Designing a minibinder against a NIPSNAP family protein

The target is a NIPSNAP family protein from Actinomycetes, possibly a single domain of it. Its site is a largely hydrophobic face of β-sheet, with backbone available for pairing on both sides.

Target sequence: MFYEIRTEHARPGRGAELAGYMDETVIPLHQELGMHVVGAFTVIGDEDAFVWIRRFEDAADRERVLKAVHGDPRCAGVAETVSDLTAGTESTIRLEPAPAPHSADPPTRRPADPPTRRTPHLTHAVPRTRTEEDTP

The 63-residue starting binder: RRYRRYRIAVDKKQPDPSSYAIAAIRAAGPDIMRDLGLKEPILTVKVNGKPVTFRFPPSFFDD

The two are predicted to dock like this:
């Protein structure tokens, strides 16, 4: 099982349109065809960025779901609309579960803090500051 | 089938190509940790094959 974090970049000034289209059409289409969508994110100070997280059981599950999406009769129209709204500079970062670190922590400070370990985490008190999009 | 929607802040002092992904993981951390069945406020994932550890306040689980 793994996750993918996709970052979509709207054309300048089209961020609200892209986010709306993703929420109303694109993501629901993916979910209808079997994709597990974990969450979606807009970015303070970058209104043209849209981020979403997808979960797959394995590579075969990913292939099956994406084939179903790409083969759906609605896909061409959806893809055309997304292409119109985006700058074409999307990225995908793969996330895999890993064992809890009991010994070395090689990943934590690789992107080296200059003098201390306060950025970006300490600057924002991150865990609970900006996640109020939940609806319970 | 709903999914959670978030509004995240990214630390601009660190123009890291992965900064949006890191902020997203941190914001959705509780949901990811529940999805993985984790019991401690530590999330370890490989990001493009490289291990990264996210540490959350202990109160994250106590709520």

The binder lays its first helix across that face, over target Ile5, Phe41, Ile93 and Leu95. Its first strand pairs with target Ala40, Thr42 and Ile44, and its second with Glu96 and Ala98. Every structure and binding effect described here is predicted by computation, not measured. Each candidate is compared with the incumbent, the best design so far, and edits always name binder residues.

The first candidate combines Arg1→Lys with Leu36→Met and is predicted to boost binding. Lys1 makes a backbone hydrogen bond with target Gln31, which the arginine only grazed. On the helix, Met36 keeps the leucine's contacts with target Met1 and Pro97 and adds Tyr3, perhaps because its flexible chain reaches further. Either edit could be responsible, and both carry forward.

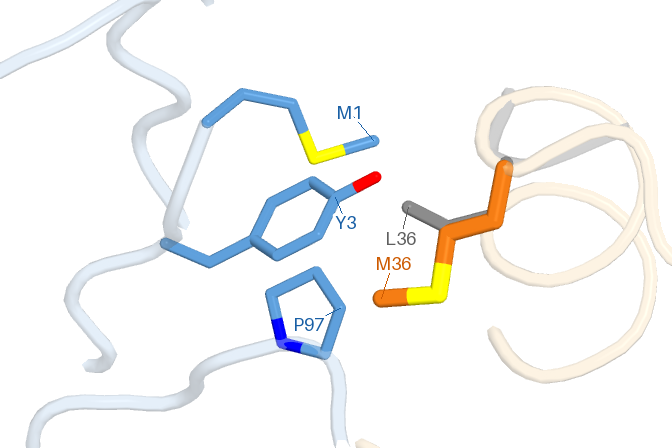
Leu36→Met, with the old side chain in gray, the new in orange, and target Met1, Tyr3 and Pro97 in blue. The close-ups each come from a single predicted structure, whose polar contacts are dashed; the discussion ignores those that don't recur across predictions.

With Arg4→Met and Arg7→Leu, both in the first strand, predicted binding is reduced. Position 4 still pairs with the backbone of target Ala40, and Leu7 touches target Thr42 as well as Ile44, so the contacts offer no clear explanation.

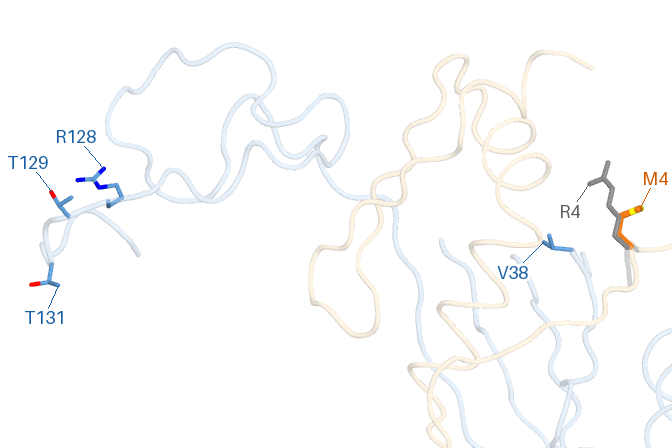
Arg4→Met beside target Val38, Arg128, Thr129 and Thr131.

Pairing Arg7→Leu with Ala27→Trp ranks lower. Leu7 makes the same contacts again, while the tryptophan on the helix rests against target Phe41, which alanine hardly reached. Suspicion falls on the shared Arg7→Leu, although it is never tested alone.

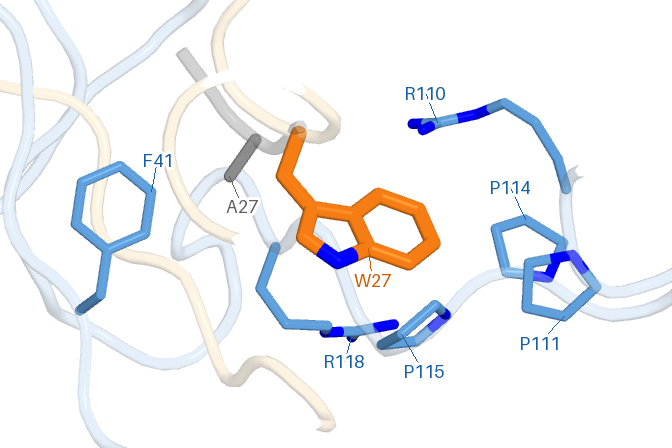
Ala27→Trp with target Phe41, Arg110, Pro111, Pro114, Pro115 and Arg118.

Ile8→Thr with Arg55→Leu is predicted to be severely damaging. In the first strand, Ile8 lies against target Phe41 and Val43 and shares backbone hydrogen bonds with Thr42 and Ile44; the smaller, more polar threonine holds none of these. Binder position 55 has no lasting contact before or after, making the loss of Ile8 the likelier cause.

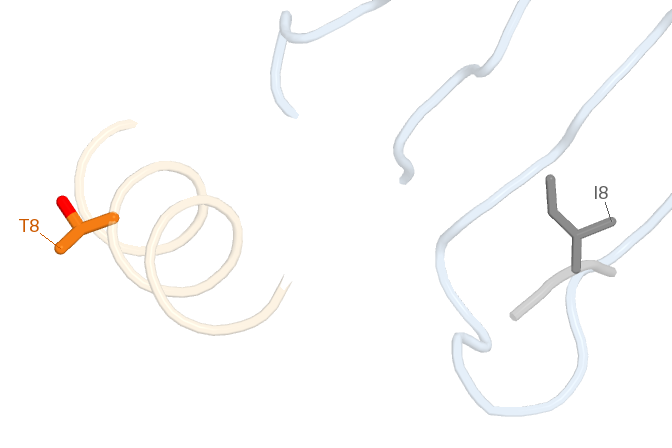
Ile8→Thr, with no target residue near enough to draw.

Arg55→Glu alone leaves predicted binding essentially unchanged, despite a new contact with target Arg110, and is not kept. That this third-strand position accepts a charge reversal strengthens the case against Ile8→Thr.

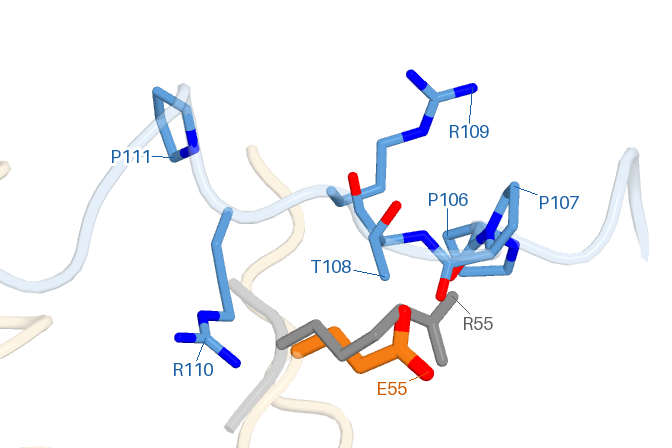
Arg55→Glu alongside target Pro106 through Pro111.

Lys50→Arg, also in the third strand, is predicted to be tolerated, without gain. Both side chains are positive and neither settles against the target. The incumbent stays.

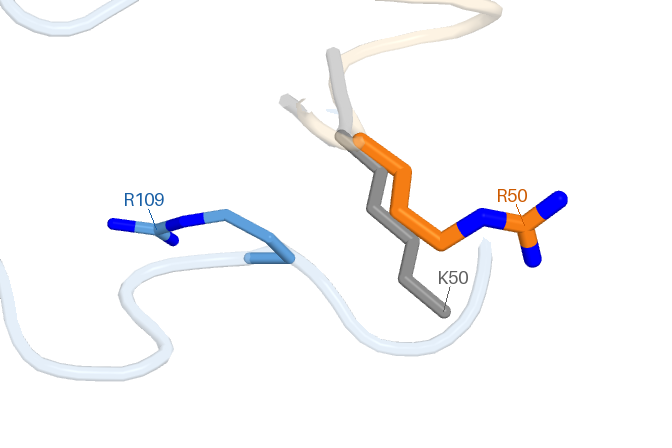
Lys50→Arg near target Arg109.

On the helix, Ala24→Ile is predicted to diminish binding. Alanine touches only target Phe41, whereas isoleucine also reaches Ile5, Val51 and Ile53. But the binder shifts, and although it gains contacts elsewhere, its Ala21 leaves target Ile5. The branched side chain may be too bulky for the helix to seat properly, even on a hydrophobic surface.

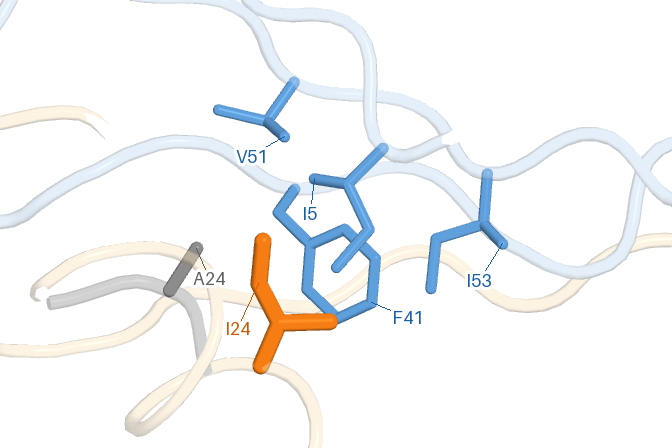
Ala24→Ile among target Ile5, Phe41, Val51 and Ile53.

The candidate carrying Tyr20→Glu and Ala24→Arg ranks far lower. In the incumbent, Tyr20 spreads over target Thr7, Val43, Ala49 and Val51 and hydrogen-bonds to Asp46. The variant cannot be placed reliably, so its contacts are unknown. Putting two charges against a mostly nonpolar face is probably costly, though the edits cannot be separated.

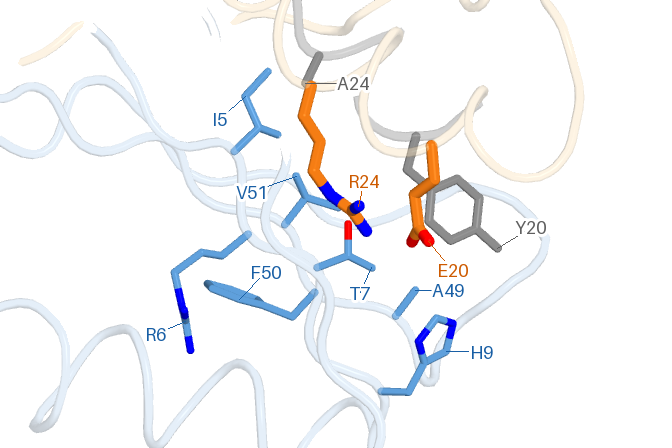
Tyr20→Glu and Ala24→Arg overlaid on the incumbent's pose, with target residues including Ile5, Thr7, His9, Ala49 and Val51.

Further along the helix, Ile32→Thr sharply reduces predicted binding. Threonine still touches target Tyr3, but binder Ala21 loses its contact with target Ile93, and binder Asp35 its packing against target Arg55. A larger, fully nonpolar side chain here seems to help position the whole helix.

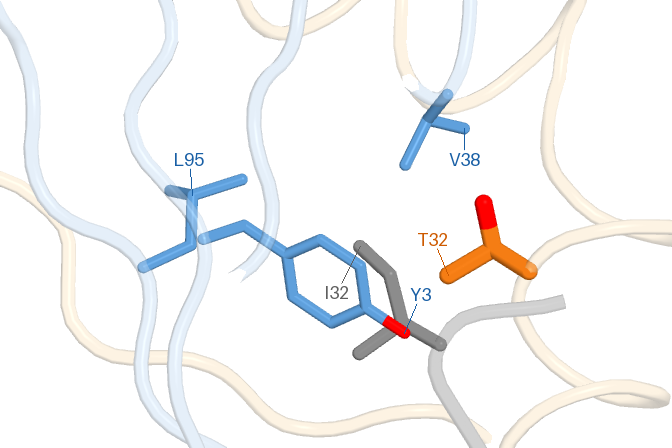
Ile32→Thr with target Tyr3, Val38 and Leu95.

Tyr3→Phe together with Ile32→Thr is predicted to be very damaging. The binder's Tyr3, in a loop, normally hydrogen-bonds to target Asp23 and nestles against Ile27, Val37, Gly39 and Ala40. Phenylalanine lacks the hydroxyl for that bond, and no trustworthy pose emerges. Since Ile32→Thr already ranks far lower alone, the hydroxyl's worth remains uncertain.

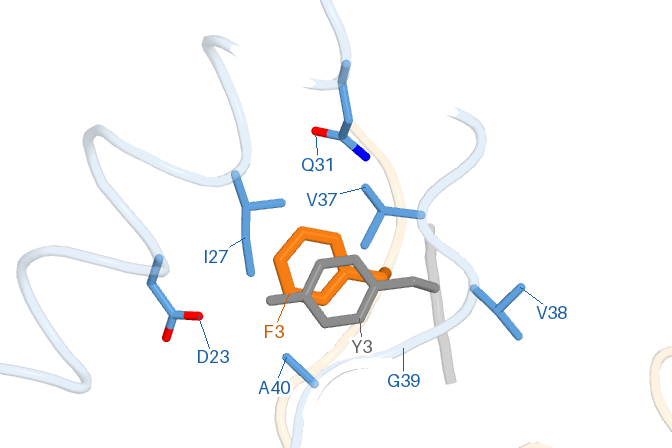
Tyr3→Phe with target Asp23, Ile27, Gln31 and Val37 through Ala40.

Thr44→Pro, in the second strand, is predicted to boost binding greatly and gives a new incumbent. The backbone hydrogen bond to target Ala98 survives, packing moves from Ala98 to Ala100, and binder Lys46 now leans on target Glu96. Proline has no amide hydrogen to donate, but its carbonyl can still accept a bond, and its ring may hold the backbone in a shape suited to pairing.

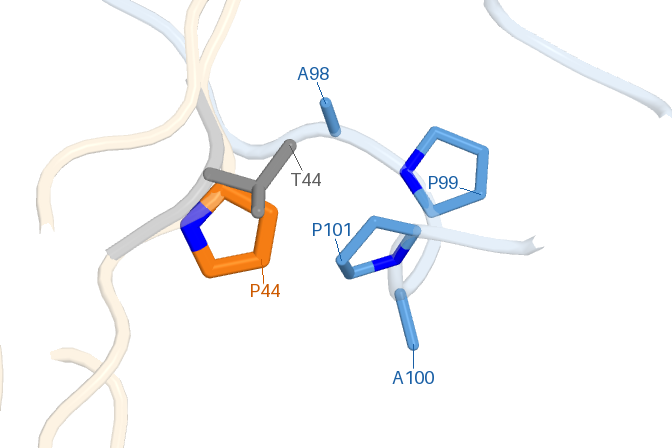
Thr44→Pro beside target Ala98, Pro99, Ala100 and Pro101.

Predicted binding is improved by Pro15→Leu, in the loop before the helix, and the edit is kept. Proline skims target Asp46 and leucine only brushes Gly45, so direct contact explains little. Binder Pro17 does come to rest on target Thr7, suggesting that a freer loop lets the start of the helix settle.

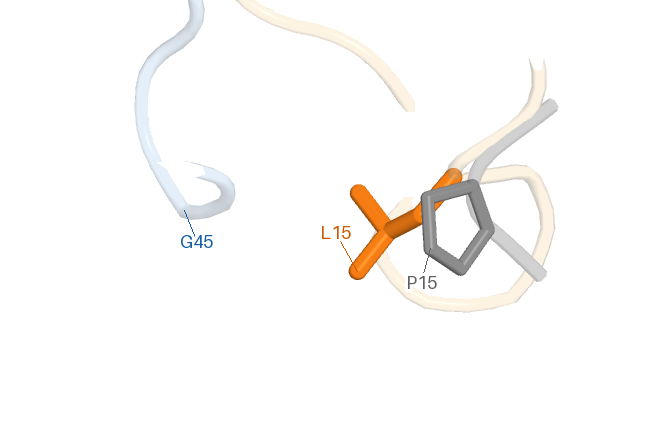
Pro15→Leu near target Gly45.

Combining Lys1→Arg with Lys50→Arg ranks about level with the incumbent, which stays. Neither position engages the target steadily, before or after. Because this restores the original Arg1 at no apparent cost, it hints that Met36 mattered more in the first candidate.

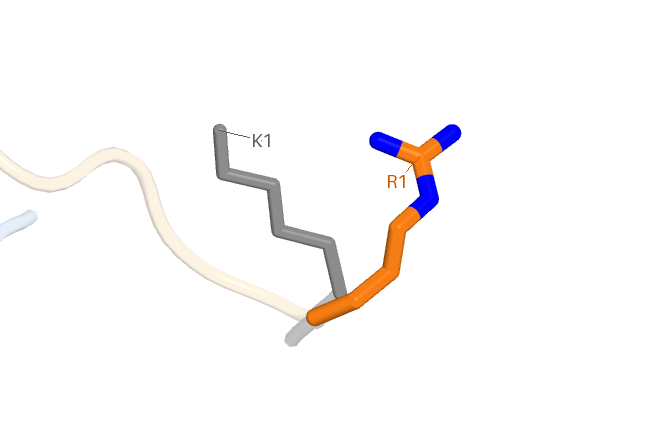
Lys1→Arg, with no target residue within drawing range.

Ile32→Leu is predicted to be tolerated, with no advantage, and is not adopted. Leucine keeps the contact with target Tyr3 and adds Leu95. Set beside the threonine result, this suggests that nonpolar bulk matters more here than the exact branching.

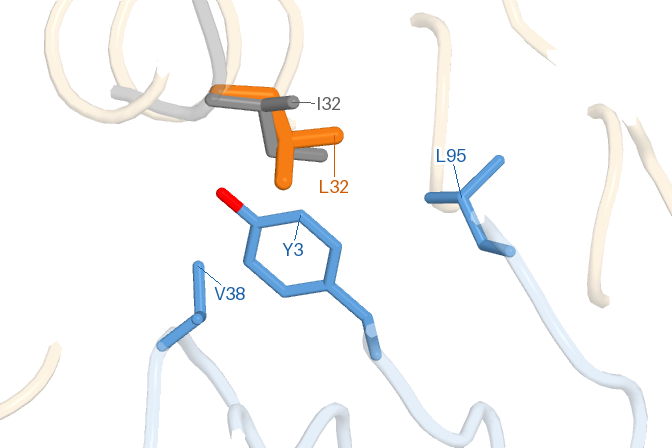
Ile32→Leu with target Tyr3, Val38 and Leu95.

After Gln14→Lys, predicted binding is about the same. Neither residue at this loop position has a stable partner on the target, and the glutamine stays.

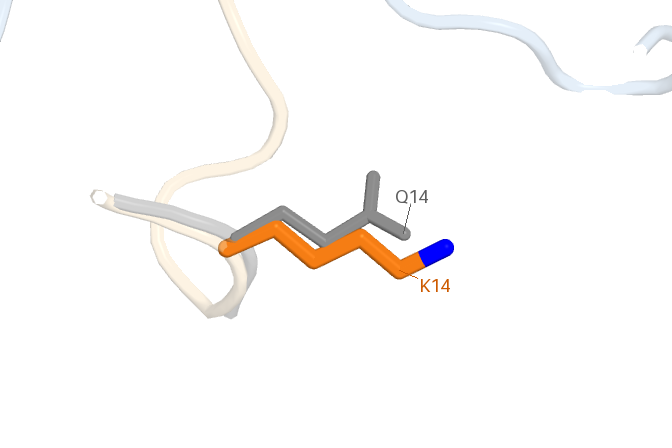
Gln14→Lys, with no target residue close enough to show.

Ile32→Leu and Lys50→Arg together make no appreciable difference to predicted binding. Leu32 again meets target Tyr3 and Leu95, while Arg50 remains unengaged. Neither is carried forward.

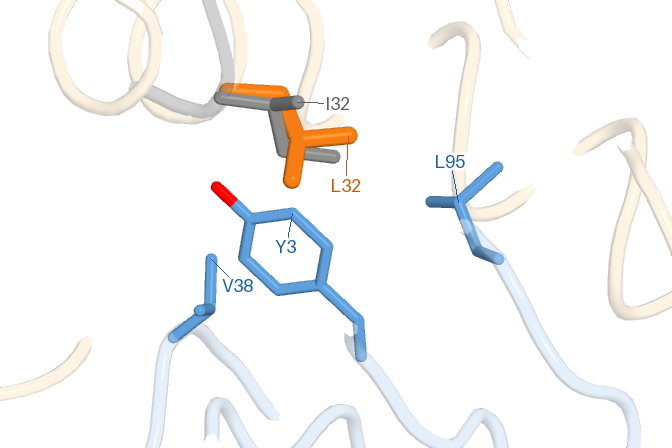
Ile32→Leu in the paired candidate, beside target Tyr3, Val38 and Leu95.

Val47→Glu, in the second strand, is predicted to diminish binding severely. Valine makes only glancing contact with target Ile93, Arg94 and Leu95, and glutamate loses even that. Packing also disappears between binder Tyr3 and target Gln31, binder Ala21 and target Ile93, and binder Asp35 and target Arg55. Valine favors strands and may support the binder's own fold, whereas a charge beside this hydrophobic patch could unsettle the whole arrangement.

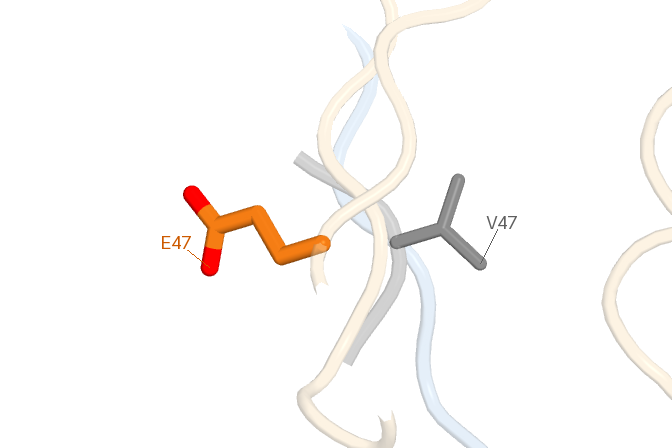
Val47→Glu, with no target residue near enough to appear.

The best design overall carries Arg1→Lys, Pro15→Leu, Leu36→Met and Thr44→Pro, and its predicted binding is greatly improved over the start.

Final sequence: KRYRRYRIAVDKKQLDPSSYAIAAIRAAGPDIMRDMGLKEPILPVKVNGKPVTFRFPPSFFDD

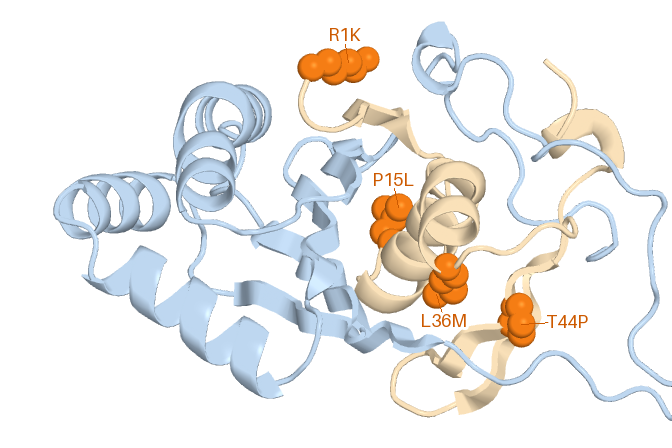
The final complex, with the target in pale blue, the binder in pale orange and the side chains that differ from the start as orange spheres.

For this target, the predictions favor a helix with a mostly nonpolar face, flanked by strands that pair with the target's backbone. Along the binder's helix, that means tyrosine at 20 reaching target Asp46, a small residue at 24 over target Phe41, isoleucine or leucine at 32 against target Tyr3, and probably methionine at 36. In the binder's strands, they favor hydrophobic Ile8 and Val47, proline at 44, and tentatively arginine at 7; in the loop, leucine is preferred to proline at 15. Binder Tyr3 and Arg5 make polar contacts with target Asp23, as binder Asp35 does with target Tyr3 and Arg55, though none is tested alone.

Binder positions 1, 14, 50 and 55 accept the charged replacements tried. The changes to avoid are polar or charged side chains at the hydrophobic positions, even one as lightly engaged as 47, and extra bulk at 24, where more contacts come with weaker predicted binding.